Substitutions in a nanobody directed at a DUF4168 domain

The target is a DUF4168 domain-containing protein from Acetobacteraceae.

Target sequence: MENDMASFQTGNSGDAQPGSRPDNDMVSRVGVAAGKIALIQQEFTIQAQAETESDAREALAARARADAERAIDEQGISIQDYNAVLTAAETDKDLEQRLLEAAREVI

Starting nanobody, numbered sequentially like the target: QVQLVESGGGLVQAGGSLRLSCAASGIIPSINYTGWYRQAPGKERELVAGIDSRNGRTYYADSVKGRFTISRDNAKNTVYLQMNSLKPEDTAVYYCAARAILKSFEQYWGQGTQVTVSS

All structures and binding effects described here are computed estimates that only experiments could confirm.

The first step makes Tyr59→Trp/Leu102→Gly in the binder, and the modelled interface deteriorates sharply. Tyr59, in CDR2, originally rests against target Gln49, and Leu102, in CDR3, against target Leu99 and Leu100. The variant has no reliable bound arrangement. Glycine removes a hydrophobic side chain from a hydrophobic patch, while tryptophan demands more room, so either could be responsible. The starting sequence remains the working design.

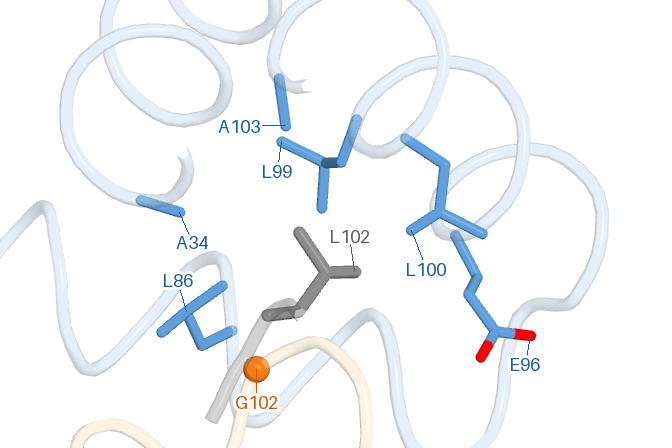
Leu102→Gly near target Leu99 and Leu100, with the old side chain gray, the new one orange and target residues blue. Here and below, any dashes link polar atoms that lie close in one sampled model; the description keeps to bonds found in a majority of the models.

Ser104→Gly/Phe105→Leu, in CDR3, is far inferior by the score. Binder Ser104 contacts target Ala38 and Gln41 and hydrogen-bonds to the Ala38 backbone, while Phe105 lies against target Ile37. The variant cannot be placed with confidence. A more flexible loop and the loss of an aromatic ring are both plausible causes, and neither substitution is kept.

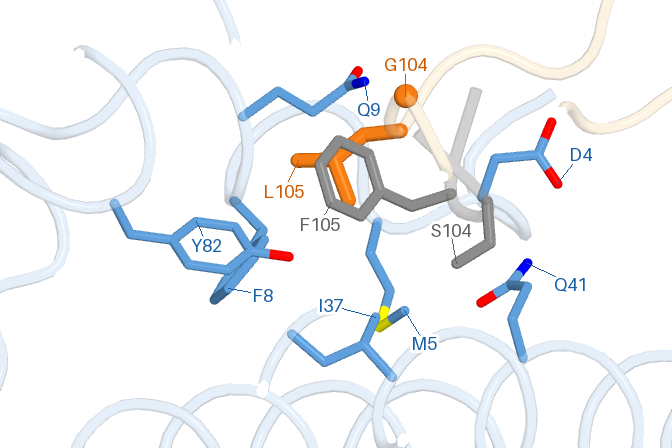
Ser104→Gly/Phe105→Leu with target Ile37 and Gln41.

With Asn32→Val/Tyr59→Glu, the modelled interface again deteriorates greatly. Binder Asn32, in CDR1, only grazes target Ala38 and Gln42, but valine gives up its capacity for side-chain hydrogen bonds. Glutamate replaces the ring beside target Gln49 with a negative charge. No dependable complex emerges to show which matters more, and the working design stands.

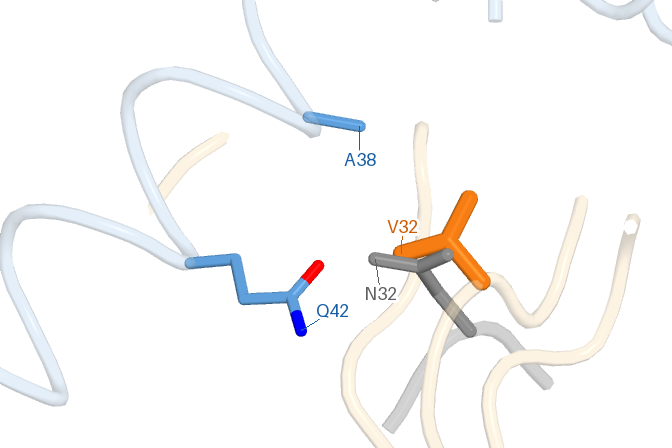
Asn32→Val beside target Ala38 and Gln42.

Pro29→Ser/Arg54→Val is superior by the score. In CDR1, Pro29 scarcely reaches target Glu96, whereas Ser29 makes a backbone hydrogen bond with target Arg104. In CDR2, Val54 keeps the arginine's contact with target Ile107 and adds target Leu39. Binder Ile101 also gains contact with target Arg104. A small hydrocarbon probably suits these nonpolar neighbors better than a long charged chain, although the credit belongs to the pair. Both enter the working design.

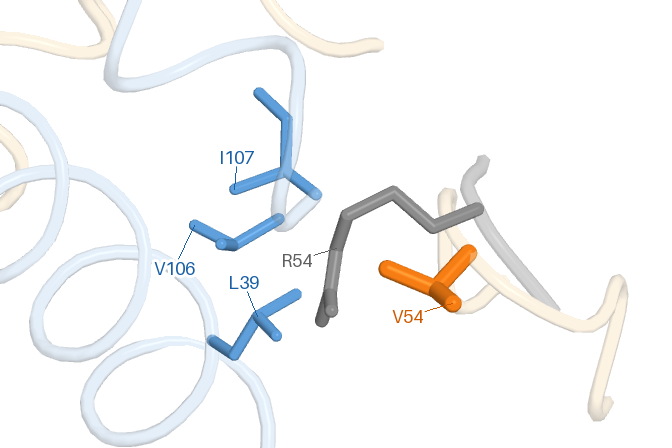
Arg54→Val with target Leu39, Val106 and Ile107.

The next step, Tyr33→Phe/Arg99→Gln, improves the modelled interface. Binder Tyr33, in CDR1, has no lasting target contact, but Phe33 settles against target Gln42. In CDR3, Gln99 preserves the arginine's packing against target Gln41 and hydrogen bond to Thr45, so those contacts need no positive charge.

The binder also shifts. Its Leu102 reaches target Glu96, and its Phe105 gains contact with target Met5 and a backbone hydrogen bond to Gln41. Meanwhile binder Ile101 leaves target Arg104, and binder Ser104 stops packing against target Ala38 and Gln41. The benefit may lie in this overall reseating. Both substitutions are carried forward.

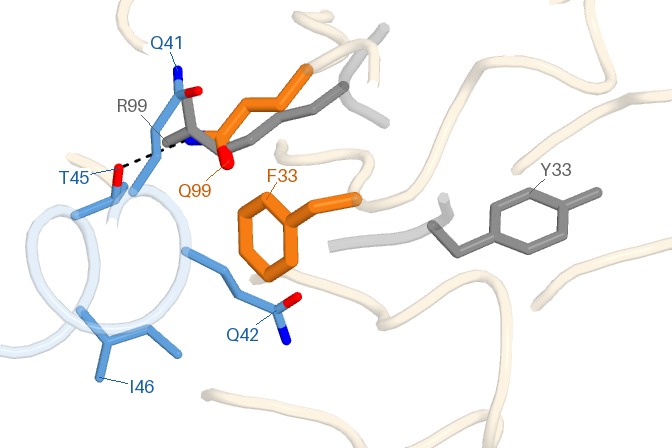
Tyr33→Phe/Arg99→Gln with target Gln41, Gln42, Thr45 and Ile46.

Tyr59→Gln/Gln99→Lys proves far inferior by the score. Binder Tyr59 now lies against target Ile46, and Gln99 still engages target Gln41 and Thr45, but the variant has no trustworthy placement. Since position 99 has already accommodated positively charged arginine, charge alone is a weak explanation. Losing the ring at 59 may matter, though the pair cannot establish this. It is discarded.

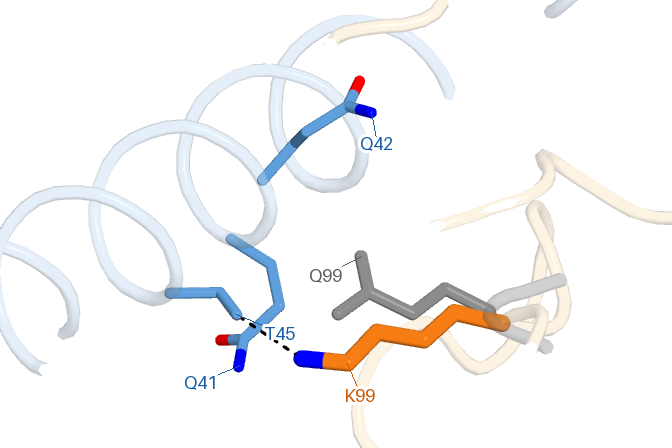
Gln99→Lys near target Gln41, Gln42 and Thr45.

Phe105→Tyr alone improves the modelled interface. Binder Phe105 touches target Met5, Phe8, Ile37, Ile40, Gln41, Ala64 and Ala68, with a backbone hydrogen bond to Gln41. Tyrosine leaves Ile40, Ala64 and Ala68, picks up target Asn3, Ala6 and Gln9, and makes its backbone hydrogen bond with Asn3 instead. Its hydroxyl may favor this more polar setting near the target's N terminus.

Elsewhere, binder Asn32 gains a hydrogen bond to target Gln42, and binder Gln99 trades target Gln41 and Thr45 for packing and a hydrogen bond at the Ala38 backbone. Binder Glu106 loses its backbone hydrogen bond to target Gln41. Tyr105 joins the working design.

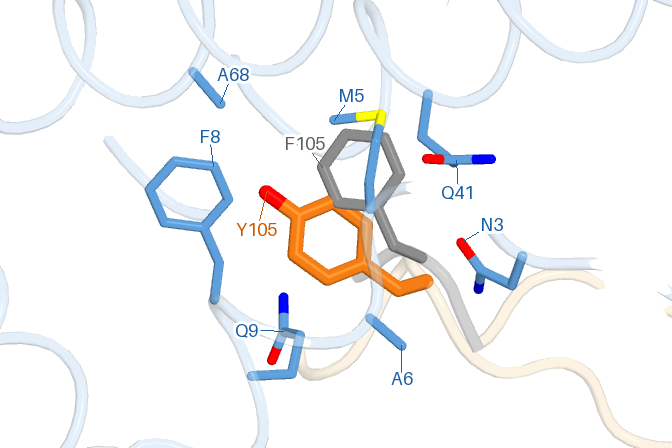
Phe105→Tyr among target Asn3, Met5, Ala6, Phe8, Gln9 and Gln41.

Tyr105→Ala leaves the score essentially unchanged. Alanine merely brushes target Asn3 and Gln41, giving up the tyrosine's broad contact with the N-terminal region and Ile37. The contacts do not explain this tolerance, but it shows that an extensive contact need not be an essential one. It also suggests that the preceding gain does not depend on the hydroxyl itself. Tyrosine stays.

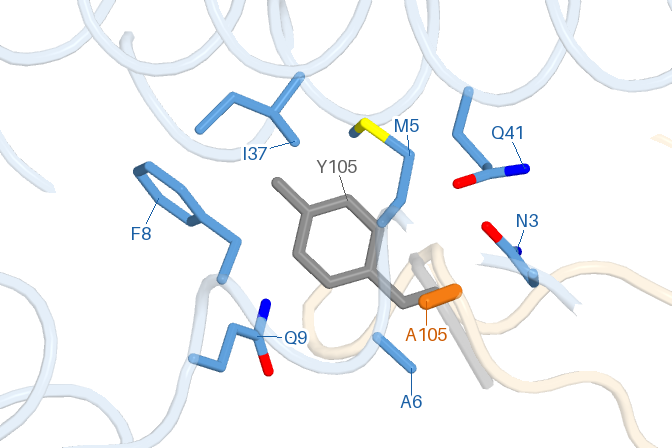
Tyr105→Ala with target Asn3, Met5, Phe8, Ile37 and Gln41.

After Ile31→Arg/Phe33→Ile, both in CDR1, the modelled interface deteriorates severely. Binder Ile31 sits at the fringe of target Arg104, and Phe33 covers target Gln42 and Ile46. No convincing complex is found for the variant. The new arginine could be repelled by the target's, and branched isoleucine may be a poor replacement for a flat ring. The working design is retained.

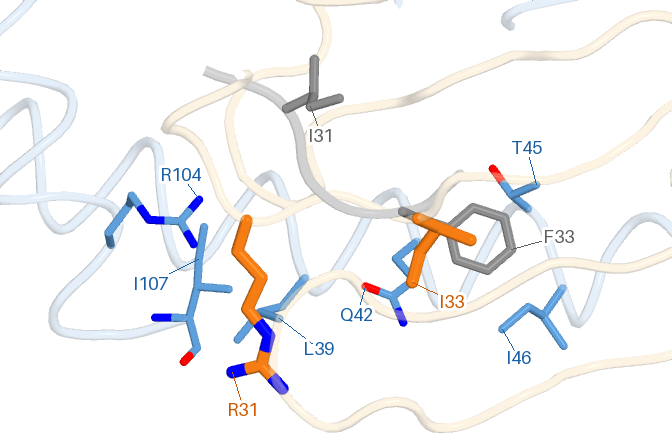
Ile31→Arg/Phe33→Ile with target Gln42, Ile46 and Arg104.

Ser53→Ile/Leu102→Asn is also far inferior by the score. Binder Ser53, in CDR2, hardly touches target Arg104, while Leu102 nestles against target Leu99 and Leu100. The variant's position on the target is unresolved. As with glycine earlier, asparagine probably serves this hydrophobic patch badly, although added bulk at 53 could contribute. Neither is adopted.

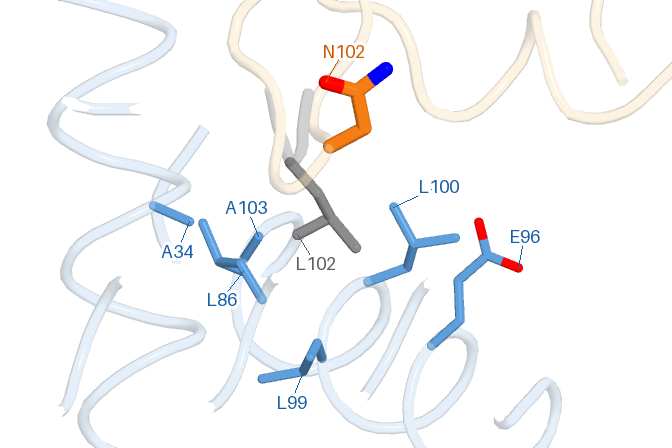
Leu102→Asn near target Leu86, Leu99 and Leu100.

Arg57→Ser, in CDR2, makes no appreciable difference to the score. The arginine's salt bridge with target Glu43 disappears, and serine finds no steady partner. Binder Tyr105 also loses its contacts with target Phe8, Ile37 and Gln41. The bridge appears dispensable, perhaps because water competes effectively for the charged groups. With nothing gained, Arg57 remains.

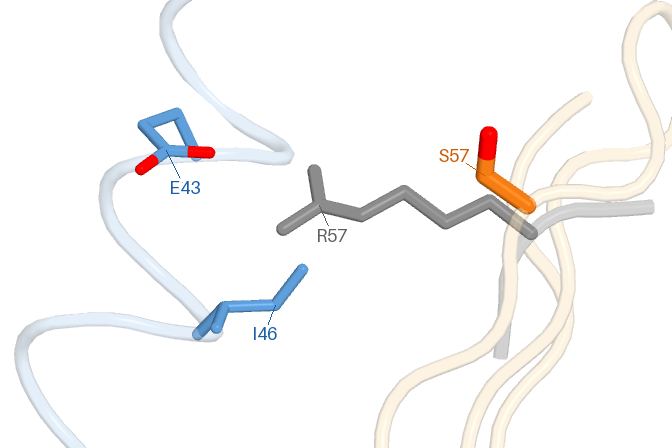
Arg57→Ser with target Glu43 and Ile46.

The modelled interface deteriorates with Phe33→Asn/Glu106→Ala. Binder Asn33 still touches target Gln42 and hydrogen-bonds to it, but loses the ring's contact with Ile46. In CDR3, Glu106 only skims target Asn3, and alanine has no stable contact. Binder Asn32 loses its own bond to target Gln42, and Tyr105 withdraws from target Asn3 and Phe8. The new hydrogen bond thus seems only to replace another while hydrophobic packing is lost. The pair is set aside.

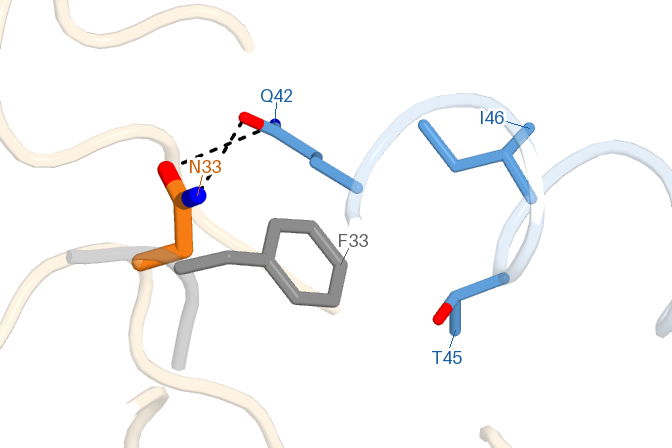
Phe33→Asn beside target Gln42, Thr45 and Ile46.

Asp52→Asn/Ser104→Pro is superior by the score. In CDR2, Asp52 makes only marginal contact with target Gln42, whereas Asn52, whose amide can both donate and accept, hydrogen-bonds to it. Pro104 packs against target Ala38 and Gln41, as the serine does by this stage, and may stiffen CDR3 in a suitable shape. Binder Asn32 takes over from Gln99 in packing against target Ala38 and bonding to its backbone. Framework Leu47 gains target Ile46, while binder Tyr105 loses target Ala6. The individual contributions are unknown, and both substitutions enter the working design.

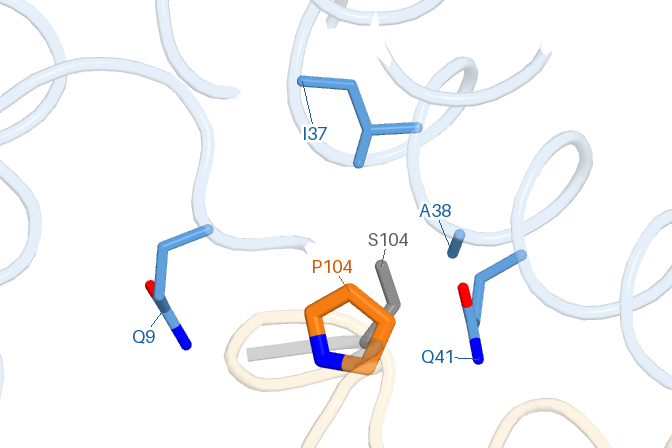
Ser104→Pro with target Ile37, Ala38 and Gln41.

Ser30→Asn/Asn32→Lys, in CDR1, causes a large deterioration in the modelled interface. Binder Asn30 keeps the serine's contact with target Leu100. Lys32 still touches target Ala38 but loses the asparagine's hydrogen bonds to that backbone and to Gln42. Binder Leu47 also leaves target Ile46, and binder Asn55 loses its bond to the target Ile107 backbone. Position 32 is the likelier cause, since a long amine cannot readily reproduce a short amide's geometry. Neither change is kept.

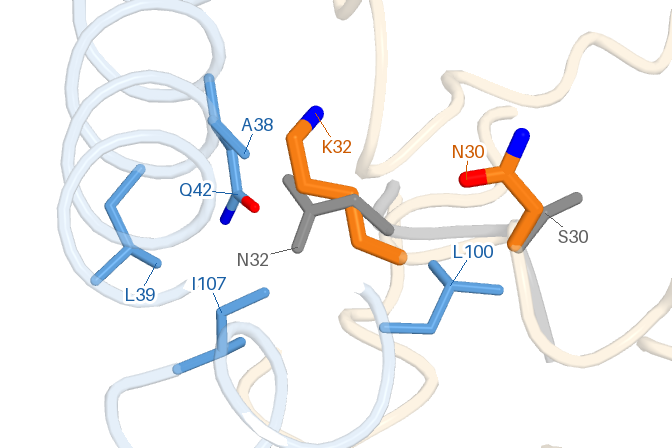
Ser30→Asn/Asn32→Lys with target Ala38, Gln42 and Leu100.

Phe33→Val/Pro104→Arg ranks far inferior by the score. Binder Phe33 lies on target Gln42 and Ile46, and Pro104 on target Ala38 and Gln41, but the variant yields no credible bound structure. Valine may be too short to replace the ring, and arginine too large to sit against the helix. The working design is unaltered.

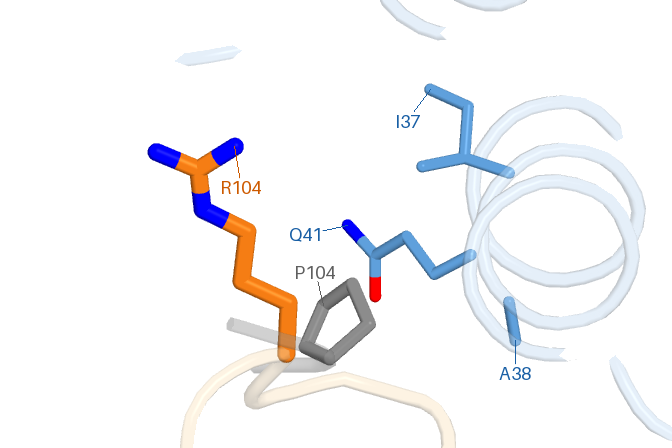
Pro104→Arg near target Ile37, Ala38 and Gln41.

With Lys103→His, in CDR3, the modelled interface is about as good as before. Lysine packs against target Glu90 and forms a salt bridge with it, whereas the shorter, mostly neutral histidine barely reaches it. Binder Leu102 gains contact with target Leu86, which may compensate. This bridge also looks optional, but Lys103 is retained.

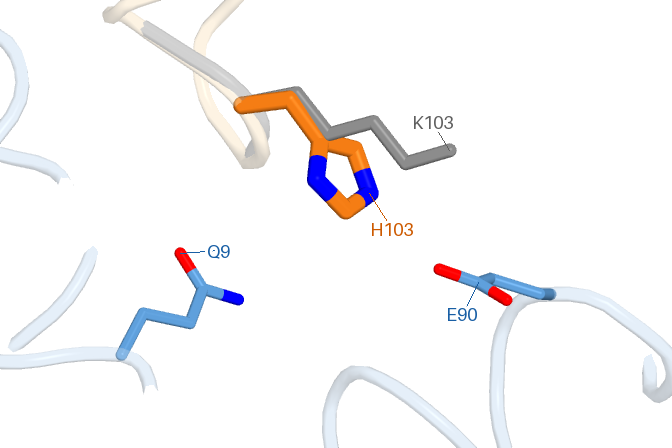
Lys103→His with target Gln9 and Glu90.

Val54→Ile, in CDR2, leaves the score much the same. Both side chains lie against target Arg104 and Ile107, so the additional carbon finds no new partner. Either branched hydrocarbon appears adequate, and valine stays.

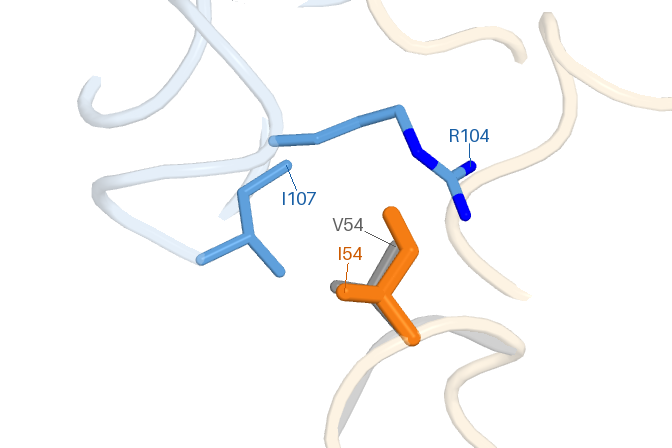
Val54→Ile beside target Arg104 and Ile107.

The best design overall therefore carries Pro29→Ser/Tyr33→Phe/Asp52→Asn/Arg54→Val/Arg99→Gln/Ser104→Pro/Phe105→Tyr. It is far superior to the start by the score, and its interface is predicted with confidence.

Final sequence: QVQLVESGGGLVQAGGSLRLSCAASGIISSINFTGWYRQAPGKERELVAGINSVNGRTYYADSVKGRFTISRDNAKNTVYLQMNSLKPEDTAVYYCAAQAILKPYEQYWGQGTQVTVSS

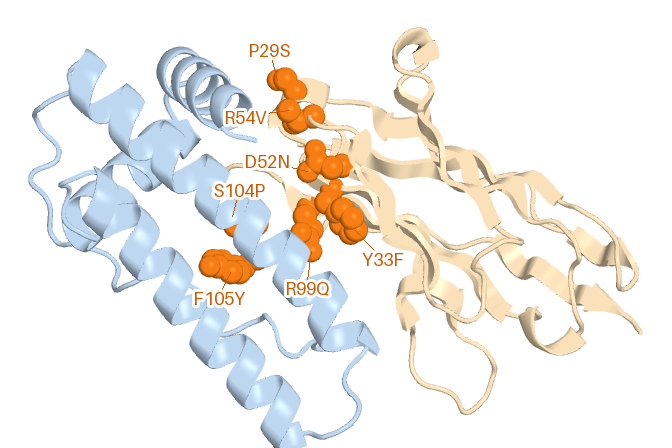
The final complex, with the target pale blue, the binder pale orange and side chains differing from the start shown as orange spheres.

The predictions favor a binder that lines the target helix from Ala38 to Gln49 with neutral amides and rings. Binder Asn32 and Asn52 hydrogen-bond to target Gln42, Asn32 also bonds to the Ala38 backbone, and binder Gln99 bonds to target Thr45. Binder Phe33, Leu47 and Tyr59 cover target Ile46, while compact Pro104 fits against target Ala38 and Gln41. On the target's patch of Leu99, Leu100, Arg104 and Ile107, the predictions favor aliphatic side chains: binder Ile101, Leu102 and valine or isoleucine at 54. Hydrogen bonds from the binder Ser29 backbone to target Arg104, and from binder Asn55 to the target Ile107 backbone, complete this region.

The salt bridges from binder positions 57 and 103 appear individually dispensable, and position 105 does about as well with alanine as with tyrosine, which outperforms phenylalanine. The predictions disfavor replacing Tyr59, removing the ring at 33, putting glycine or asparagine at 102, putting valine or lysine at 32, and putting glycine or arginine at 104. Each of these warnings comes from paired substitutions, so the share owed to any one residue remains an inference.